Interviewer: A loop tyrosine stands out in this site on a CAAX protease, with both chains of an antibody Fv gathered around it.

The target sequence is: MSDAFADVAKMKKIKEDIKNHEGQLVELTLENGRKREKNKIGRLIEVYSSLFIVEYKDEATVPGEIENTYVESYTYSDILTEKTLIHYFD

The starting Fv is: VH: QVQLVQSGAEVKKPGSSVKVSCKASGYTFDYNLIHWVRQAPGQGLEWMGEILLKDGATDYNQRFKGRVTITADESTSTAYMELSSLRSEDTAVYYCARIDVSLGITMDIWGQGTLVTVSS VL: DIVMTQTPLSLSVTPGQPASISCRSSQSLQNVLGKNRLHWYLQKPGQSPQLLIYEASNRASGVPDRFSGSGSGTDFTLKISRVEAEDVGVYYCMQSRRGPFTFGQGTKLEIK

Predicted structure:
């Protein structure tokens, strides 16, 4: 059972850490139950109070083709509950 | 296709509160970020705040000095905006709008608007 | 808060002629990828706003190619190459770079 005061402090720290890494590469891992599904490395491009946004690149499957990019949004609550893990490269 | 359907027009007295609903439908995306924007008669657009339907995270325009409360019910895909301590200058059309992060964080789908009239 | 300033506030245009609307922001709207979080909306009489241009220069789905957007950083322009009667309404720029999100004052377009 989580201490409600400790959760507030953790959330503040999570938001501060993410804000301080705006513009940097981050690694995100989705924890689906006990099984990791995928590690993805993307650029943290925007930080908002309710979510943050990471840009990823799809690998080109044909040499010479332009890589496609896509964005995903993430909640801070998923970081707090460890449904999504974030790692910083600094 | 996403649709945003808002509750009907309301007439309120000064000092009371109003709660406007915005239901998102026709969409299987796991995420809905809903913004609230108002427009007084003959005036421009004013951003009031936002809510993420999945977890209820909010952000507010401080110009409303804590009079606005935005909530959500994820199970019905419905957002609510409550404005308290109503004044005559709160007479406006209130819109909800969805953000599409793939379009550069834009309000691509708008509700039909809800007229709130504040008069004695 | 990022202040958005539109000019002119009103336009009266002969059908078939071009129109140009300026939007300036008090801070750069570029994100870390250099993309401009500046968007243009049209509100036709009696309607909800509709998205015209996103990220300064990209037309939204269904928007005619007579609409174009340009600019970067703090200085942006919406152009209509040939104004038609259906273009009447109020045009707004909006920034989504930083909360609170803010709109320009609006530019009312009329046909003369």
């Amino acid at each position: 059972m989580s201490d409600a005061f400790a959760d507030v402090a953790k959330m503040k720290k999570i938001k501060e850490d993410i804000k301080n890494h705006e513009g940097q590469l981050v690694e995100l891992t989705l924890e689906n139950g006990r099984k990791r599904e995928k590690n993805k490395i993307g650029r943290l491009i925007e930080v908002y109070s309710s979510l943050f946004i990471v840009e990823y690149k799809d690998e080109a499957t044909v040499p010479g083709e332009i890589e496609n990019t896509y964005v995903e949004s993430y909640t801070y609550s998923d970081i707090l509950t460890e449904k999504t893990l974030i790692h910083y490269f600094d | 296709q996403v649709q945003l359907v808002q509750s009907g027009a309301e007439v309120k007295k000064p000092g009371s509160s109003v709660k406007v609903s915005c239901k998102a439908s026709g969409y299987t995306f796991d995420y809905n970020l809903i913004h609230w924007v108002r427009q007084a008669p003959g005036q421009g657009l004013e951003w009031m705040g936002e809510i993420l339907l999945k977890d209820g995270a909010t952000d507010y325009n401080q110009r409303f000095k804590g009079r606005v409360t935005i909530t959500a019910d994820e199970s019905t895909s419905t957002a609510y905006m409550e404005l308290s301590s109503l004044r005559s200058e709160d007479t406006a059309v209130y819109y909800c709008a969805r953000i599409d992060v793939s379009l550069g964080i834009t309000m691509d789908i708008w509700g039909q608007g809800t007229l709130v009239t504040v008069s004695s | 808060d990022i202040v958005m300033t539109q000019t002119p506030l009103s336009l009266s245009v002969t059908p078939g002629q071009p129109a140009s609307i300026s939007c300036r922001s008090s801070q750069s709207l570029q994100n870390v990828l250099g993309k401009n979080r500046l968007h243009w909306y049209l509100q036709k009489p009696g309607q909800s706003p509709q998205l015209l241009i996103y990220e300064a220069s990209n037309r939204a789905s269904g928007v005619p190619d007579r609409f174009s957007g340009s600019g970067s950083g703090t200085d942006f322009t919406l152009k209509i190459s040939r104004v038609e009667a259906e273009d009447v309404g109020v045009y707004y720029c909006m920034q989504s770079r930083r909360g609170p999100f803010t709109f320009g004052q609006g530019t009312k377009l009329e046909i003369k």

How are replacements judged?

Designer: Every structure and outcome here is computed, and none is measured. Each candidate is compared with the template, the best design so far. Numbering is sequential along each chain, and residues without a heavy-chain or light-chain label are the target's.

Interviewer: Take light-chain S to N at position 96, where the serine makes a backbone hydrogen bond to that tyrosine, Y48.

Designer: The candidate is predicted to bind worse and is dropped. No reliable pose emerges, so crowding by the larger asparagine is only a guess.

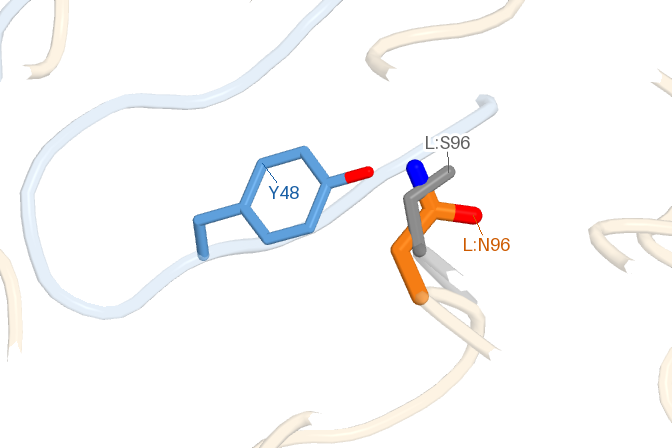
Light-chain S to N at position 96 beside Y48, with the old side chain gray, the new one orange and target residues blue. Dashes in these pictures mark polar contacts in a single prediction; the description keeps to bonds found in a majority of the models.

Interviewer: What about heavy-chain I to M at position 105? The isoleucine rests against Y48 and I53.

Designer: The modelled interaction gets stronger, and this becomes the template. Methionine keeps both partners, although heavy-chain L33 eases off L51. Its flexible, unbranched side chain may fit this hydrophobic patch more comfortably.

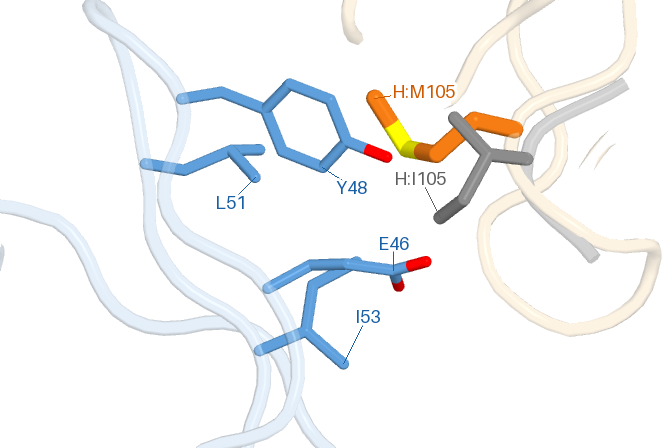
Heavy-chain I to M at position 105, with Y48, L51 and I53.

Interviewer: And light-chain V to I at position 32, which touches G23 and I45?

Designer: That is predicted to bind worse, so valine stays. Isoleucine also reaches R43, while heavy-chain Y31 loses S73. The extra bulk may nudge the antibody out of place.

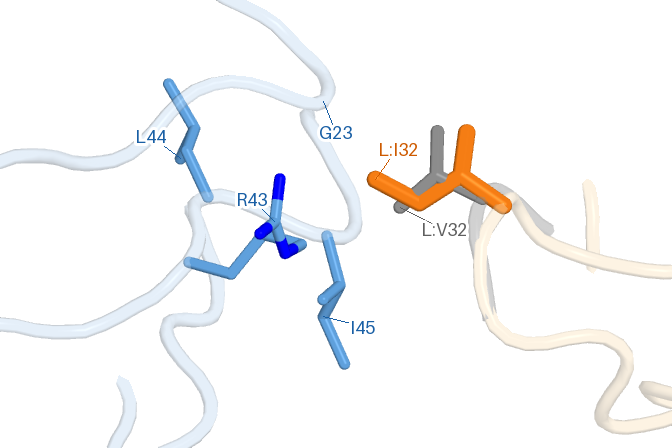
Light-chain V to I at position 32, with G23, R43 and I45.

Interviewer: Light-chain K35 has no steady partner in this template. What does K to R at position 35 do?

Designer: Predicted binding is about the same, and lysine remains. Arginine forms a salt bridge with E55, perhaps offset by the cost of taking both charges out of water.

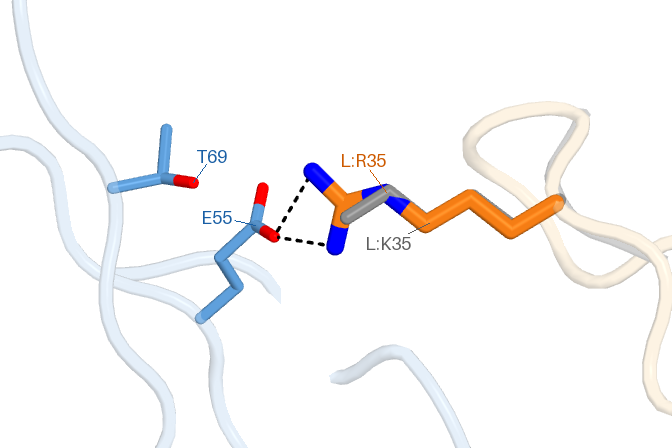
Light-chain K to R at position 35, with E55 and T69.

Interviewer: How about light-chain N to V at position 31, which lies against E46?

Designer: The modelled interaction gets far weaker, so asparagine stays. There is no dependable pose to inspect, but a polar amide plausibly suits the neighbouring carboxylate better than a branched hydrocarbon does.

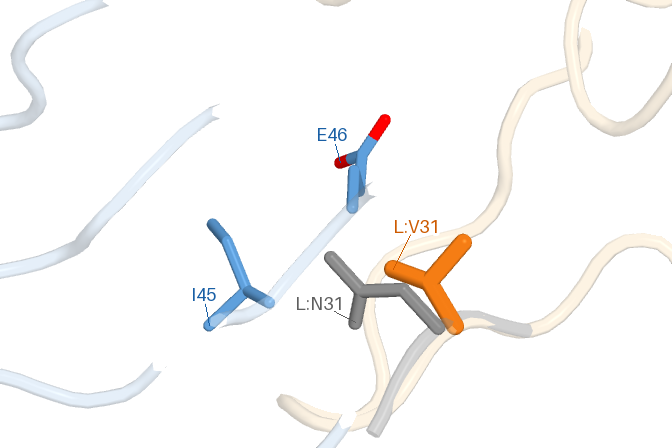
Light-chain N to V at position 31, with I45 and E46.

Interviewer: Consider heavy-chain D to H at position 55. The aspartate touches S77 and hydrogen-bonds to it.

Designer: It is predicted to bind worse and is set aside. Histidine lies against T75 and S77 without that bond, and heavy-chain contacts with S73 and S50 disappear. The ring's packing apparently cannot make up for these losses.

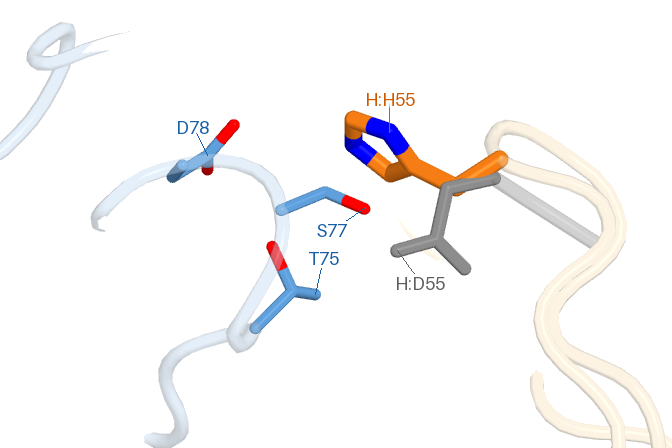
Heavy-chain D to H at position 55, with T75, S77 and D78.

Interviewer: One candidate combines heavy-chain K to S at position 54, heavy-chain D to T at position 55 and light-chain L to H at position 33. The lysine pairs with D78, the aspartate bonds to S77, and the leucine touches I45 and E55.

Designer: It is predicted to bind far worse, and none is kept. The pose is uncertain. Removing the lysine's charge could contribute, but no single replacement can be blamed.

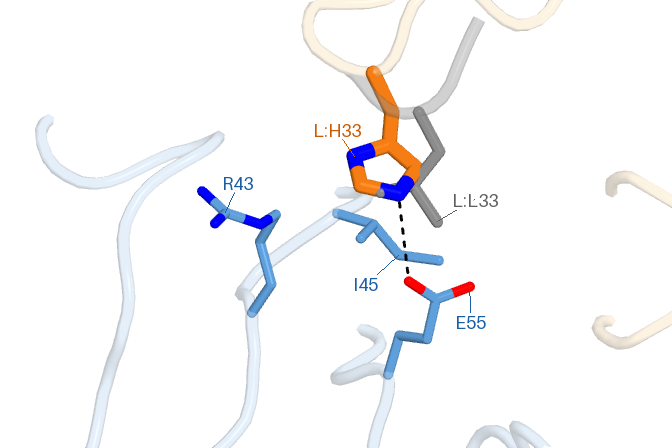
Light-chain L to H at position 33, with R43, I45 and E55.

Interviewer: What of heavy-chain A to S at position 57, which sits against S50?

Designer: The modelled interaction is essentially unchanged, so alanine remains. Serine only grazes S50, and its hydroxyl seems to find nothing useful.

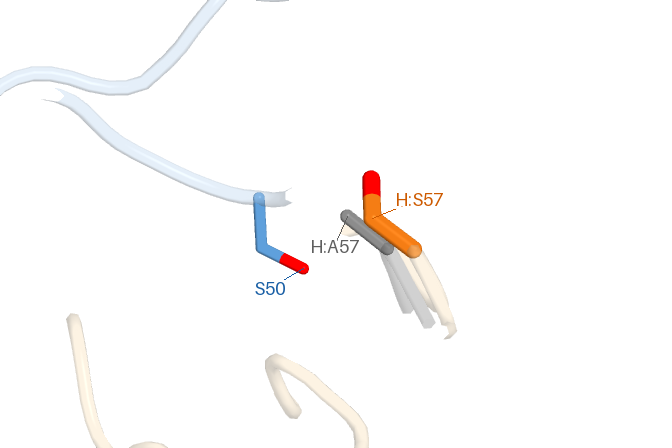
Heavy-chain A to S at position 57, with S50.

Interviewer: Now take heavy-chain Y to N at position 31, heavy-chain S to R at position 102 and light-chain R to H at position 98. The tyrosine touches S73 and bonds to its backbone, the serine brushes V71, and the old arginine pairs with E22.

Designer: Predicted binding holds about level, and the template stands. Asparagine hydrogen-bonds to S73, the new arginine only brushes V71, and histidine has no lasting contact. A gain might be cancelling the lost salt bridge, or each effect might be small.

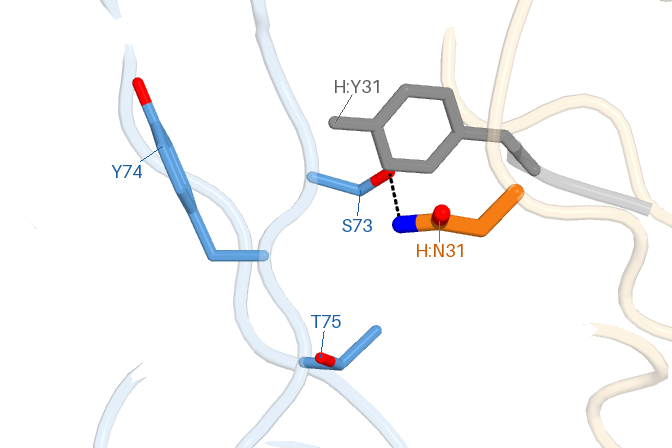
Heavy-chain Y to N at position 31, with S73, Y74 and T75.

Interviewer: Suppose the heavy chain takes E to T at position 50, D to H at position 55 and S to V at position 102. The old residues respectively bond to S50, bond to S77 and graze V71.

Designer: The modelled interaction gets far weaker, and the candidate is discarded. It has no trustworthy pose. The histidine is already unfavourable alone, and shortening the glutamate may cost another hydrogen bond.

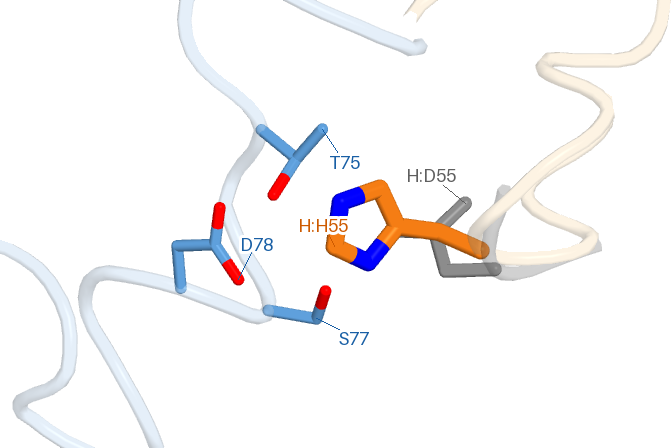
Heavy-chain D to H at position 55, laid onto the template's pose, with T75, S77 and D78.

Interviewer: Another heavy-chain set is L to F at position 33, L to F at position 52 and T to N at position 58. The first leucine skims S50 and L51, the second rests on T75, and the threonine skims S49 and S50.

Designer: This is predicted to bind worse and is not kept. The rings meet L51 and T75, while asparagine has no steady partner. Heavy-chain M105 gains L51, but heavy-chain K54 loses D78, and heavy-chain D55 switches its bond from S77 to T75. The larger rings may displace that polar loop.

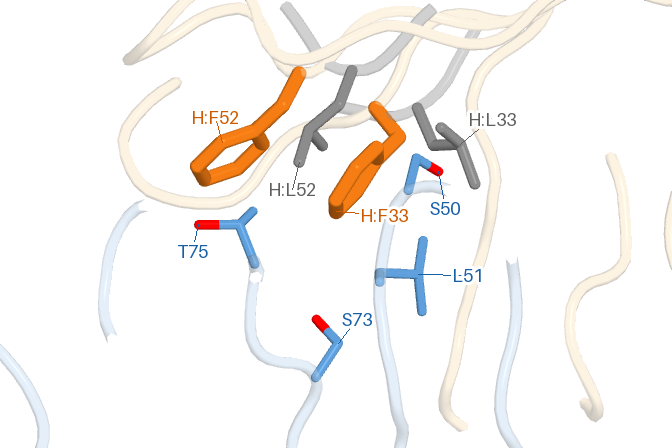
Heavy-chain L to F at positions 33 and 52, with S50, L51 and T75.

Interviewer: And light-chain L to V at position 33, where leucine touches I45 and E55?

Designer: The candidate is predicted to bind better and becomes the template. Valine keeps both partners, so the contacts don't explain the gain, though a compact side chain may settle more easily. Heavy-chain Y31 loses S73 here too, so that loss alone is a poor guide.

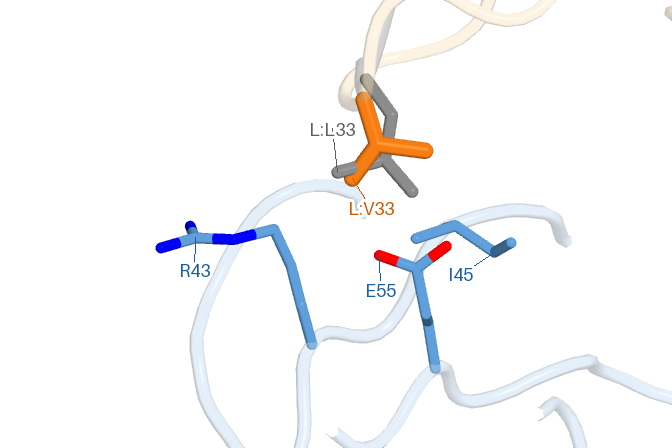
Light-chain L to V at position 33, with R43, I45 and E55.

Interviewer: What happens with heavy-chain S to R at position 102, heavy-chain M to I at position 105 and light-chain V to R at position 33? Serine grazes V71, methionine meets Y48 and I53, and valine meets I45 and E55.

Designer: The modelled interaction gets far weaker, so the template holds. The heavy-chain arginine finds no stable partner, and isoleucine keeps methionine's contacts. The light-chain arginine pairs with E55 but approaches the positive R43 and K57. Repulsion probably adds to the cost of giving up methionine.

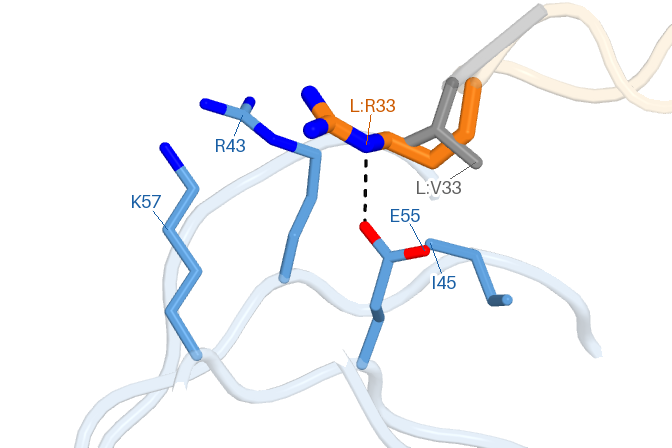
Light-chain V to R at position 33, with R43, E55 and K57.

Interviewer: Consider heavy-chain Y to N at position 31, light-chain R to L at position 37 and light-chain G to E at position 99. The tyrosine now lacks a steady contact, the arginine forms a salt bridge with E46, and the glycine hardly reaches Y48.

Designer: The modelled interaction gets stronger, and all three enter the template. Asparagine hydrogen-bonds to the side chain and backbone of S73. Glutamate does likewise with S49 and lies against Y48, while leucine touches E46 without a salt bridge. Elsewhere, heavy-chain E50 gains S49 and light-chain K35 pairs with E55, while heavy-chain M105 leaves I53 and light-chain V33 leaves E55. The new hydrogen bonds may outweigh the losses, but the credit belongs to the set.

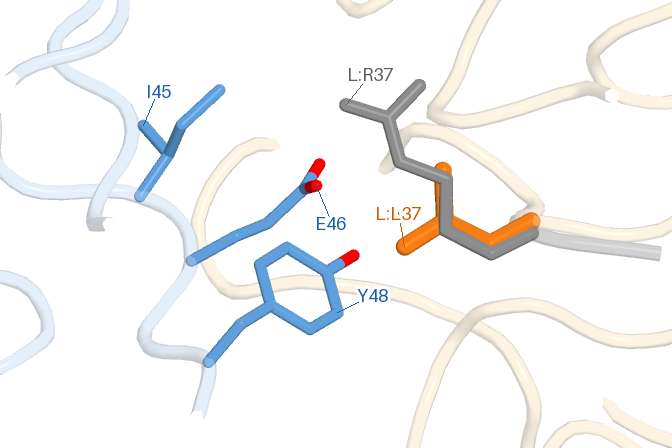
Light-chain R to L at position 37, with I45, E46 and Y48.

Interviewer: With that lysine now paired to E55, what does light-chain K to R at position 35 do?

Designer: It is predicted to bind about as well, so lysine stays. Arginine keeps E55 and adds a hydrogen bond to T69, but light-chain R98 loses E22, possibly an even trade.

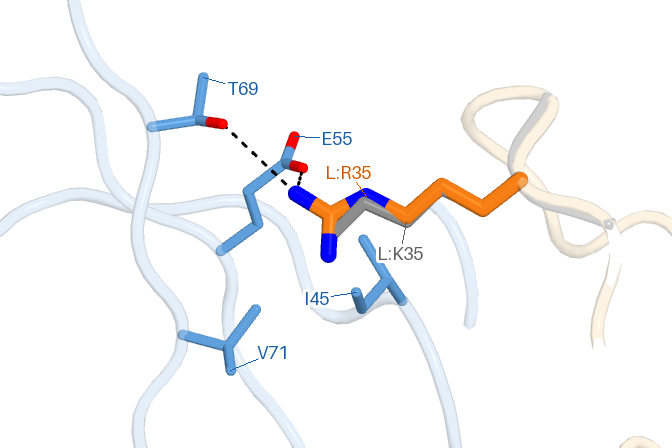
Light-chain K to R at position 35, with E55, T69 and V71.

Interviewer: Which design comes out best?

Designer: The current template, which is predicted to bind far better than the start and has a confidently modelled interface. It carries heavy-chain N31 and M105 with light-chain V33, L37 and E99.

Its sequence is: VH: QVQLVQSGAEVKKPGSSVKVSCKASGYTFDNNLIHWVRQAPGQGLEWMGEILLKDGATDYNQRFKGRVTITADESTSTAYMELSSLRSEDTAVYYCARIDVSLGMTMDIWGQGTLVTVSS VL: DIVMTQTPLSLSVTPGQPASISCRSSQSLQNVVGKNLLHWYLQKPGQSPQLLIYEASNRASGVPDRFSGSGSGTDFTLKISRVEAEDVGVYYCMQSRREPFTFGQGTKLEIK

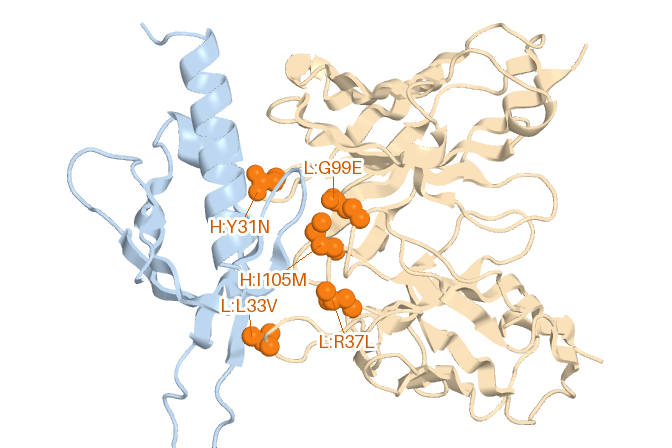
The whole final complex, with the target pale blue, the antibody pale orange and the replaced side chains as orange spheres.

Interviewer: So what does this target want from a binder?

Designer: The predictions favor a hydrophobic centre, with flexible heavy-chain M105 on Y48 and L51, light-chain F101 on Y48 and heavy-chain V101 on I53. Beside I45, they prefer compact valines at light-chain positions 32 and 33.

Around that centre they favor small polar partners: light-chain N31 for E46, light-chain S96 for its backbone bond to Y48, and heavy-chain D55 for S77. Heavy-chain N31 at S73, heavy-chain E50 and light-chain E99 at S49, and heavy-chain K54 at D78 fit this pattern, though their support comes from combined replacements.

They argue against extra bulk at light-chain positions 32 and 96, valine at light-chain position 31 and histidine at heavy-chain position 55. More tentatively, they discourage positive charge near R43 and K57, and aromatic rings at heavy-chain positions 33 and 52.